Student: The site on this bacterial phospholipase D mixes aromatic rings and small side chains with charged lysines, arginine and glutamate. How can a 65-residue minibinder cover the greasy parts without stranding a charge away from water?

The target is: MKFCLSALIVCFWLFYPGAIQAYDIGLHDTPVSVYFSPRGGAQQAIVDAIGQAKKTLYVQAYSFTSAPIAKALVDASRRGVKVEALLDKSQRKATYTGATFLKNEGIPVWIDDKHAIAHNKVMIIDGVIVVTGSFNFTKAAEEKNAENLLIIRDPGLAKLYMDNWDRHREHSEEY

The starting binder is: MSYRPPSEFKTKDAAMDYFENDYRPLWKEEQRANGKDPNDETAFNLAKIEFLDESVEYFAEQAAQ

Co-folded model of the target and the binder:
């Protein structure tokens, strides 16, 4: 007990005193696809990436109302891909939402209500693909808004995003 | 009797009520006409998400921040 406490104190000093905590990684020959809305093809690229999923797919999103993306997630789940979604508290309202749809289709949904806004727009696919950017998973993000979307194949980056997903899931409520 | 676009509705509740009660029969008829299953609830609920999303499009832009 006392030995573990002394070790924790040392680790605490190394991590917290005045340091900015960043996760620096090197990207070497990493495939990256970039899309710009409006009408740059980001929605279809997301659908295609979901269609290629083989094992796992984790969603961390603020807004989720795109029918093509929702369909792709259900199709992936029906293929046997482990699909889970972590959504902002705005998706918990009494009105039918993307959270309602996903839950009714048997996809586990968690609501993160521990922040002012859970504002990520992220998917982590098969532990190697990260989808990220400003693009909410909505029709407007494809057709009307100025957005950016990256699809990055990098296991190291995917691990960082997955750890963050897990951290937020730990304090979230099942929907 | 006729389709009403999402932009006619001021609230999600009004849009939802229309979609479930007034539009569902029209949607089913369209599915039959196209050789699709009129009882496919997944397909119906996908159409519902899109309809409800369009009914609050302007407010979603302001609330996305």
């Amino acid at each position: 007990m006392k030995f573990c406490l002394s070790a924790l104190i040392v680790c605490f000093w190394l991590f917290y005193p005045g340091a900015i905590q960043a996760y620096d990684i090197g990207l070497h020959d990493t495939p990256v696809s970039v899309y710009f809305s409006p009408r740059g093809g980001a929605q279809q690229a997301i659908v295609d990436a979901i269609g290629q999923a083989k094992k796992t797919l984790y969603v961390q999103a603020y807004s989720f109302t795109s029918a093509p993306i929702a369909k792709a997630l259900v199709d992936a789940s029906r293929r046997g891909v482990k699909v889970e979604a972590l959504l902002d508290k705005s998706q918990r309202k009494a009105t039918y939402t993307g959270a309602t749809f996903l839950k009714n289709e048997g996809i586990p949904v968690w609501i993160d209500d521990k922040h002012a806004i859970a504002h990520n727009k992220v998917m982590i696919i098969d532990g190697v693909i990260v989808v990220t950017g400003s693009f909410n998973f909505t029709k407007a993000a494809e057709e009307k808004n100025a957005e950016n979307l990256l699809i990055i194949r990098d296991p190291g980056l995917a691990k960082l995003y997955m750890d963050n997903w897990d951290r937020h899931r730990e304090h979230s409520e099942e929907y | 009797m006729s389709y009403r676009p999402p932009s006619e509705f001021k609230t999600k509740d009004a849009a939802m009520d229309y979609f479930e009660n007034d539009y569902r029969p029209l949607w089913k008829e369209e599915q039959r006409a196209n050789g699709k299953d009129p009882n496919d609830e997944t397909a119906f609920n996908l159409a519902k998400i899109e309809f409800l999303d369009e009914s609050v499009e302007y407010f979603a832009e302001q609330a996305a921040q």

Tutor: We can follow that through its mutants. All structures and effects here are inferred from a prediction model's assessment of the interface, and none is measured.

Student: What does I49R/E61S do, in the binder's second helix?

Tutor: It is computed to be unfavorable. It trades a hydrophobic side chain for a cation and removes an acid, but neither the start nor this mutant is placed reliably on the target, so contacts cannot explain the decline. The start remains the best design so far.

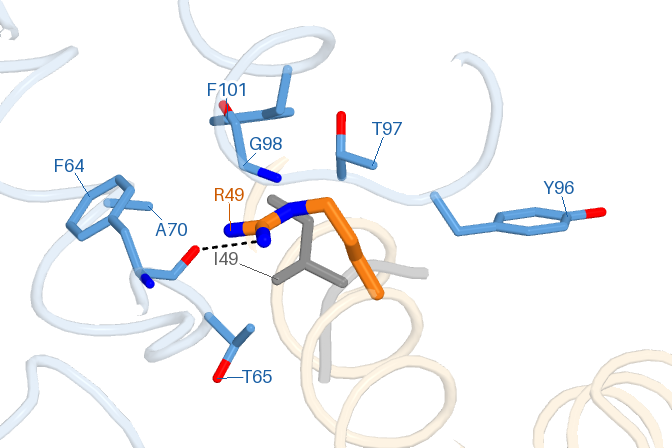
I49R near target F64, T65, Y96 and F101, with the old side chain gray, the new one orange and target residues blue. Throughout, dashed lines are the polar contacts of just the one model drawn; a bond that most other predictions lack is treated as absent in the text.

Student: And K48V, in the same helix?

Tutor: Predicted affinity is much higher. The binder now has a well-defined position, with V48 against target Y96. A compact hydrophobic group probably suits that ring better than a long, charged lysine, which is costly to shield from water. K48V is carried forward.

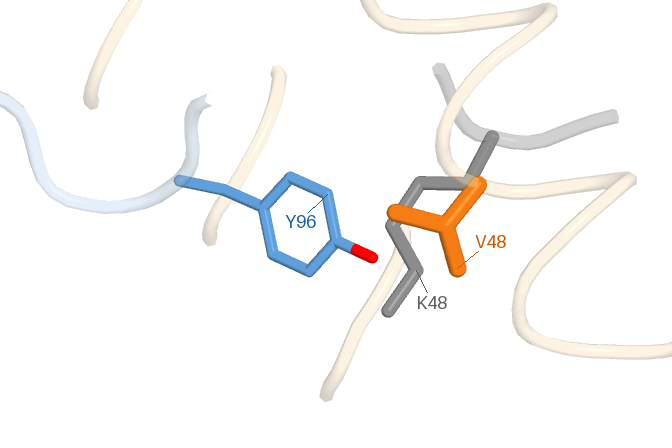
K48V beside target Y96.

Student: What about N45W?

Tutor: That is expected to hurt badly. Binder N45 lies against target F101 and hydrogen-bonds to target E105, and with tryptophan the docking becomes uncertain. The large ring may not fit where a small amide serves both neighbors.

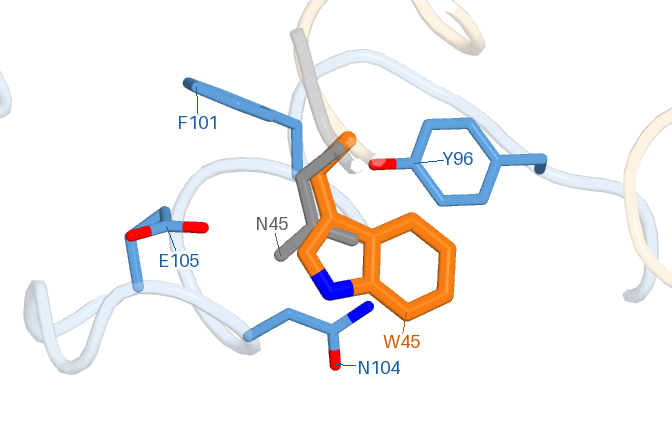
N45W with target Y96, F101, N104 and E105.

Student: How does V48L/I49S fare?

Tutor: By the score it is far inferior. Binder V48 meets target Y96, while I49 nestles among target F64, T65, A67, A70 and F101. The mutant has no dependable placement. Serine would leave that largely nonpolar pocket underfilled, and leucine might crowd the tyrosine, but their effects cannot be separated.

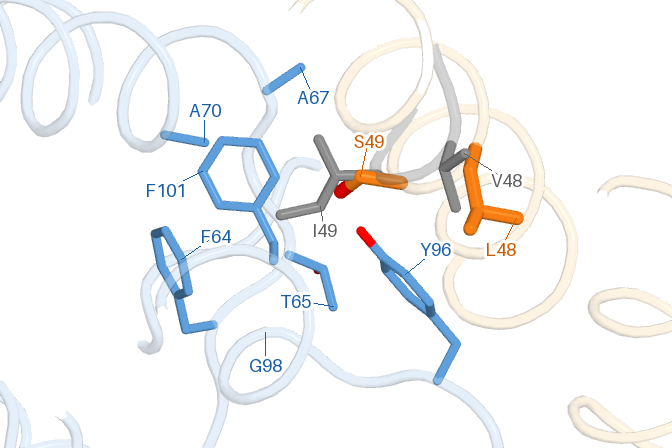
V48L/I49S laid onto the earlier design's pose, near target F64, T65, Y96 and F101.

Student: Suppose we take N45I/D53Y.

Tutor: Predicted affinity is much lower, and no clear binding mode survives. Isoleucine cannot keep N45's hydrogen bond to target E105. Binder D53 hydrogen-bonds to target T65 and the backbone of target K139, an arrangement that a bulky tyrosine is unlikely to copy. Either loss could be responsible.

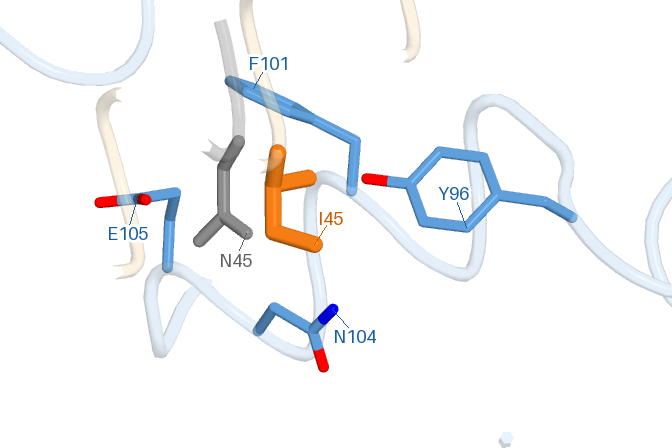
N45I laid onto the earlier design's pose, near target F101 and E105.

Student: What happens with T42D/E57V?

Tutor: The pair is computed to be strongly unfavorable. Binder T42 hydrogen-bonds to target R78 and E105, and binder E57 forms a salt bridge with target K144. Aspartate might suit the arginine but repel the glutamate, while valine cannot pair with a charge. The model no longer settles on a complex, and neither substitution can be singled out.

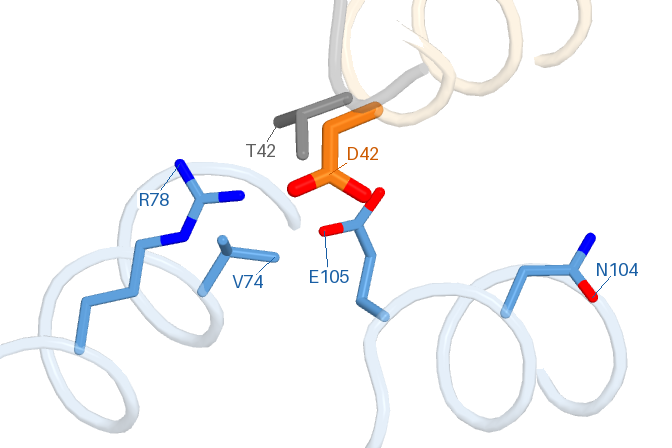
T42D laid onto the earlier design's pose, near target R78 and E105.

Student: And I49L?

Tutor: It is about level with the best design so far. Leucine keeps the contacts with target T65 and F101 but loses those with F64, A67 and A70. A hydrophobic residue of the same size apparently suffices, despite its different branching. The design keeps I49.

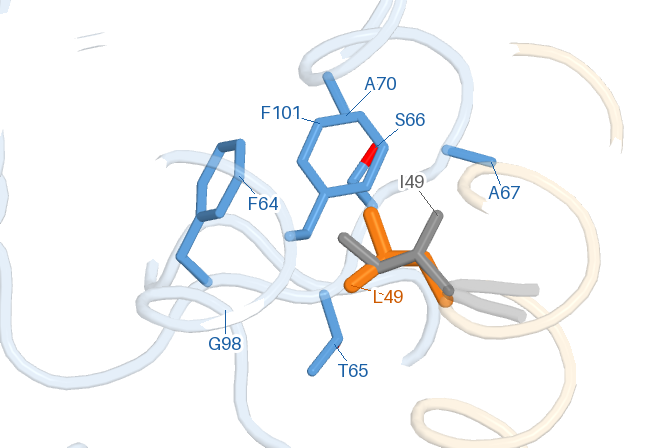
I49L among target F64, T65, A67, A70 and F101.

Student: How about L52V/E57D?

Tutor: This mutant is expected to hurt a great deal. Binder L52 rests against target T65, Y96 and T97, and E57 reaches target K144. Each replacement keeps the chemical character but is a carbon shorter, and the placement turns unreliable. Lost reach at either position is a plausible cause.

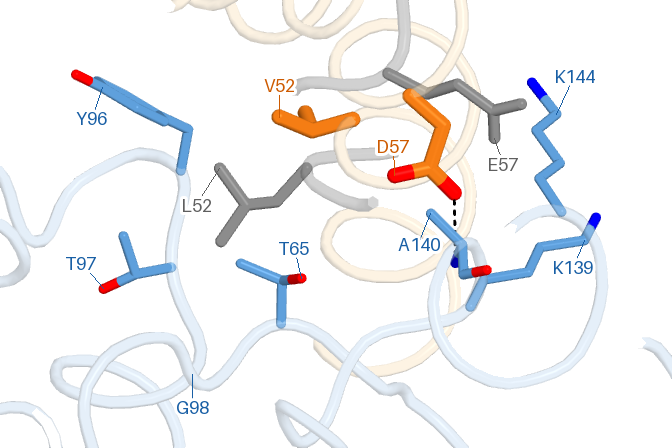
L52V/E57D with target T65, Y96, T97 and K144.

Student: What of M16E/L46V, with a substitution in each helix?

Tutor: It is far inferior by the score, with no trustworthy docking. Binder M16, in the first helix, touches target Y96, and L46, in the second, touches target K71 and F101. Glutamate would put a charge against the tyrosine ring, and valine would cover less of the phenylalanine. Both could contribute.

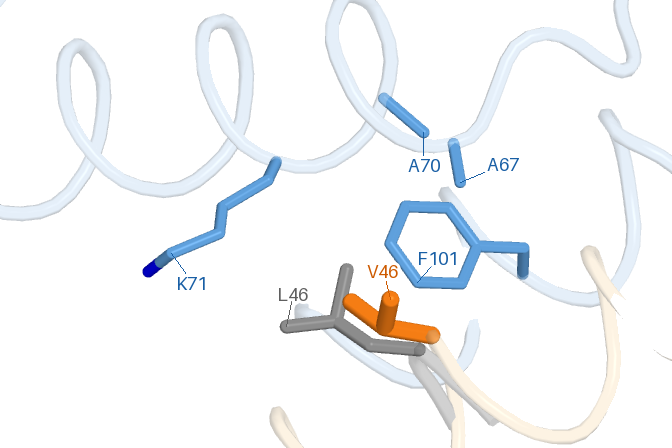
L46V with target A67, A70, K71 and F101.

Student: And L46K?

Tutor: Predicted affinity is far lower, and the binder's position again becomes doubtful. This time the loss belongs to position 46 alone. Leucine offers a nonpolar surface to target F101 and K71, whereas lysine probably covers the ring poorly and brings its charge near another cation.

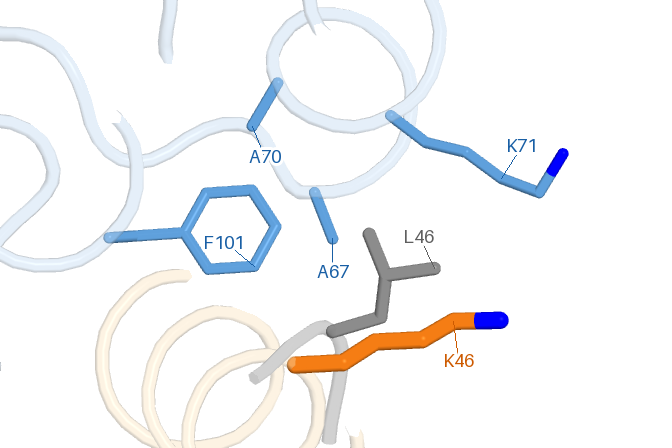
L46K near target K71 and F101.

Student: What does V56G do?

Tutor: It is computed to be roughly neutral. Binder V56, in the second helix, only grazes target T65, and glycine makes no lasting contact. That marginal touch seems dispensable, but removing it gains nothing, so V56 stays.

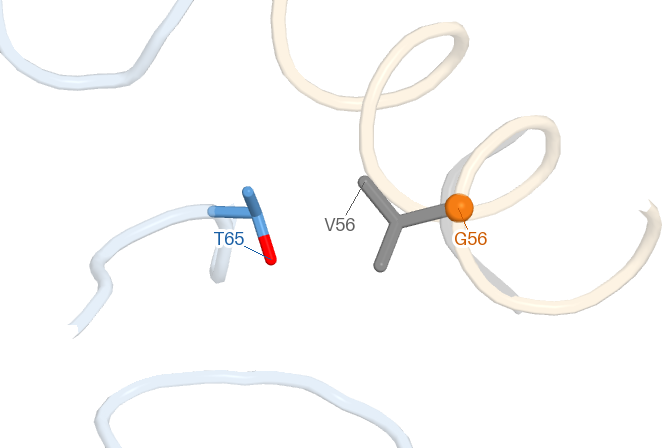
V56G beside target T65.

Student: How does D13E/E41L compare?

Tutor: Predicted affinity is essentially unchanged. In the first helix, D13 hydrogen-bonds to the backbone of target T95, and glutamate loses that bond while still touching the residue. Binder position 41 just brushes target E105 as either glutamate or leucine. Both positions look peripheral, and neither substitution is kept.

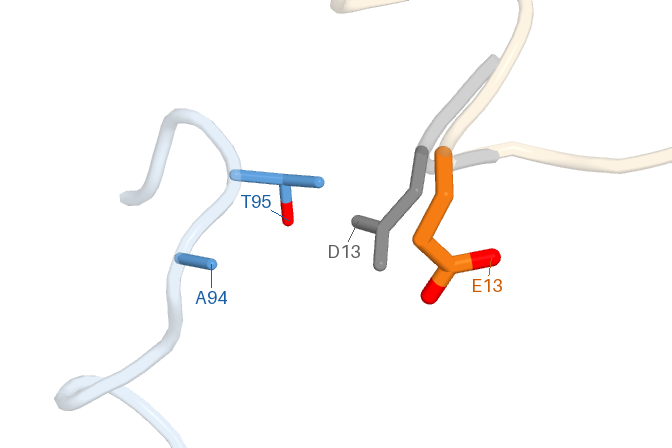
D13E near target A94 and T95.

Student: What about Y18W/I49L?

Tutor: The combination is superior by the score and becomes the best design so far. Binder L49 again sits against target T65 and F101. Since I49L alone is neutral, the gain points to Y18W, or to the two together. Yet neither ring at position 18 makes a persistent target contact, so the contacts leave the gain unexplained. Tryptophan might help brace the binder's first helix.

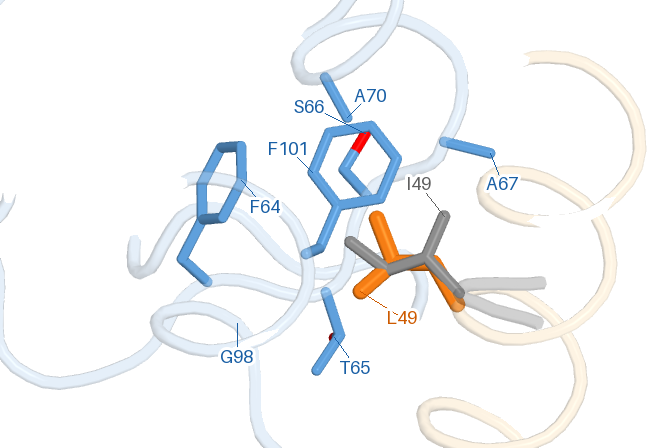
I49L with target F64, T65, A67, A70 and F101.

Student: And A15F/E20I, both in the first helix?

Tutor: Together they are computed to be highly unfavorable. Binder position 20 lies against target Y96 before and after, and position 15 stays clear of the target, so the contacts offer no explanation. Replacing a small alanine with phenylalanine could disturb the binder's own packing, but that is conjecture.

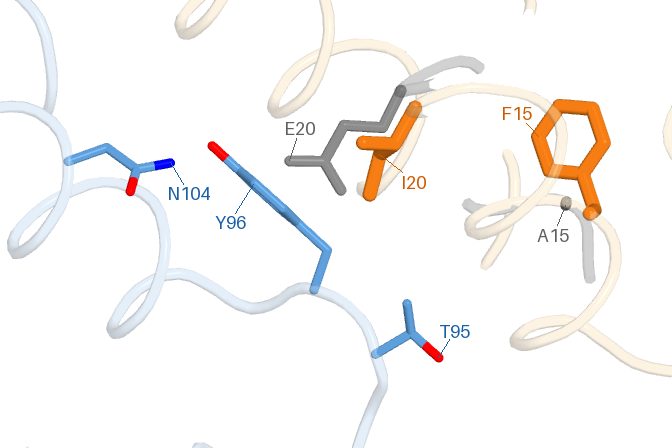
A15F/E20I with target T95, Y96 and N104.

Student: What comes of K12R/D13E?

Tutor: Predicted affinity is markedly lower. Binder K12 only skims target A94, whereas arginine hydrogen-bonds to the backbone of target T95 and Y96. In the current design D13 bonds to both the side chain and backbone of T95, and glutamate loses the backbone bond. D13E is tolerated in the earlier pairing, which casts suspicion on arginine without proving it. New hydrogen bonds evidently do not guarantee a better prediction.

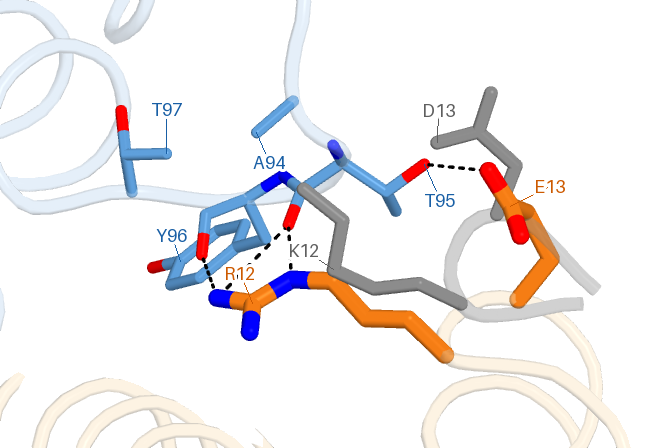
K12R/D13E beside target A94, T95, Y96 and T97.

Student: How does N45V/V48W turn out?

Tutor: It is expected to hurt severely, and the complex loses its defined arrangement. Valine at 45 cannot hydrogen-bond to target E105, and tryptophan at 48 may be too large for the space beside target Y96. Every replacement of N45 has accompanied a large loss, though only N45W isolates that position.

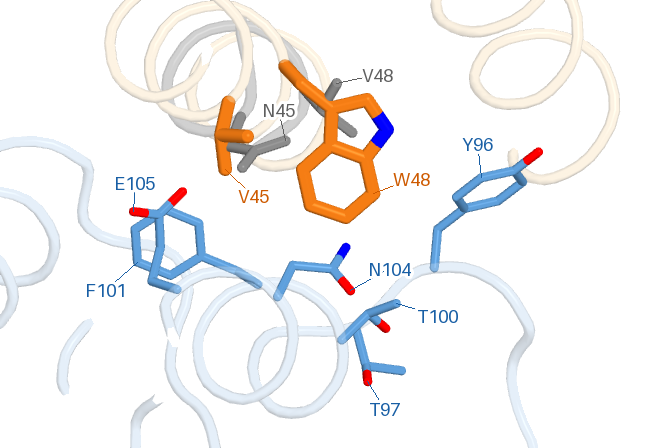
N45V/V48W with target Y96, F101 and E105.

Student: And E20I/E57Q?

Tutor: This pair is computed to be favorable, and both substitutions are kept. Binder I20 meets target Y96 as glutamate does, but with an uncharged surface that plausibly suits the ring better. Q57 gives up the salt bridge to target K144 and only lightly touches it and A140. Neither substitution can take the credit alone. Still, that bridge is evidently dispensable here, and the earlier A15F/E20I loss now looks more attributable to A15F.

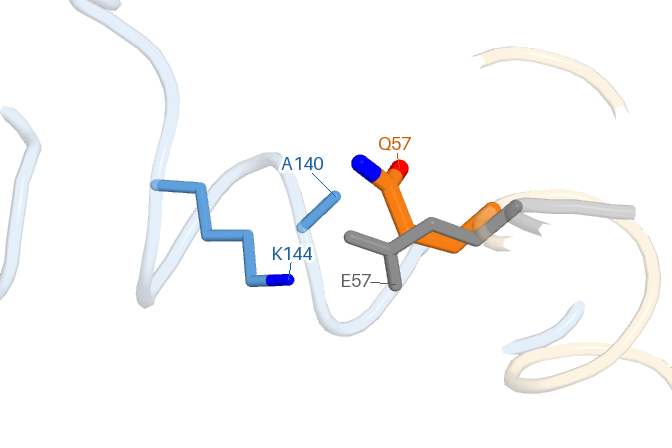
E57Q near target A140 and K144.

Student: Which design is best overall?

Tutor: The one we have just reached, carrying Y18W/E20I/K48V/I49L/E57Q. Its predicted affinity is much higher than the start's, and its interface is modelled with confidence. Target K144 now forms a salt bridge with binder E61.

The final binder is: MSYRPPSEFKTKDAAMDWFINDYRPLWKEEQRANGKDPNDETAFNLAVLEFLDESVQYFAEQAAQ

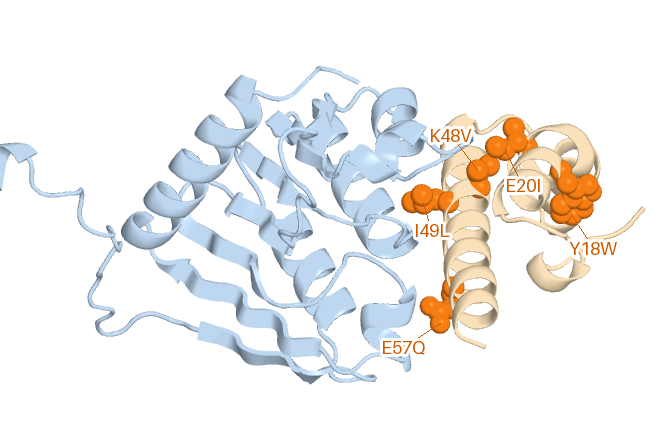
The whole final complex, with the target pale blue, the binder pale orange and side chains that differ from the start as orange spheres.

Student: So what does this target want from a binder?

Tutor: The predictions favor a hydrophobic center of modestly sized side chains. Binder M16, I20, V48 and L52 surround target Y96, with valine in place of lysine at 48 the clearest gain. Binder L46 and either leucine or isoleucine at 49 cover target F101 and its neighbors.

Around that center, they favor keeping short polar residues: T42 for target R78 and E105, N45 for target E105, and D53 for target T65 and the K139 backbone. The evidence for T42 and D53 comes only from paired substitutions. Position 56 is permissive, position 57 need not be acidic, and tryptophan at 18 appears useful without touching the target.

They argue against lysine at 46 or 48 and tryptophan at 45. Less certainly, they also disfavor shrinking the central leucines, serine at 49, glutamate at 16, arginine at 12, and added bulk at 15 or 48.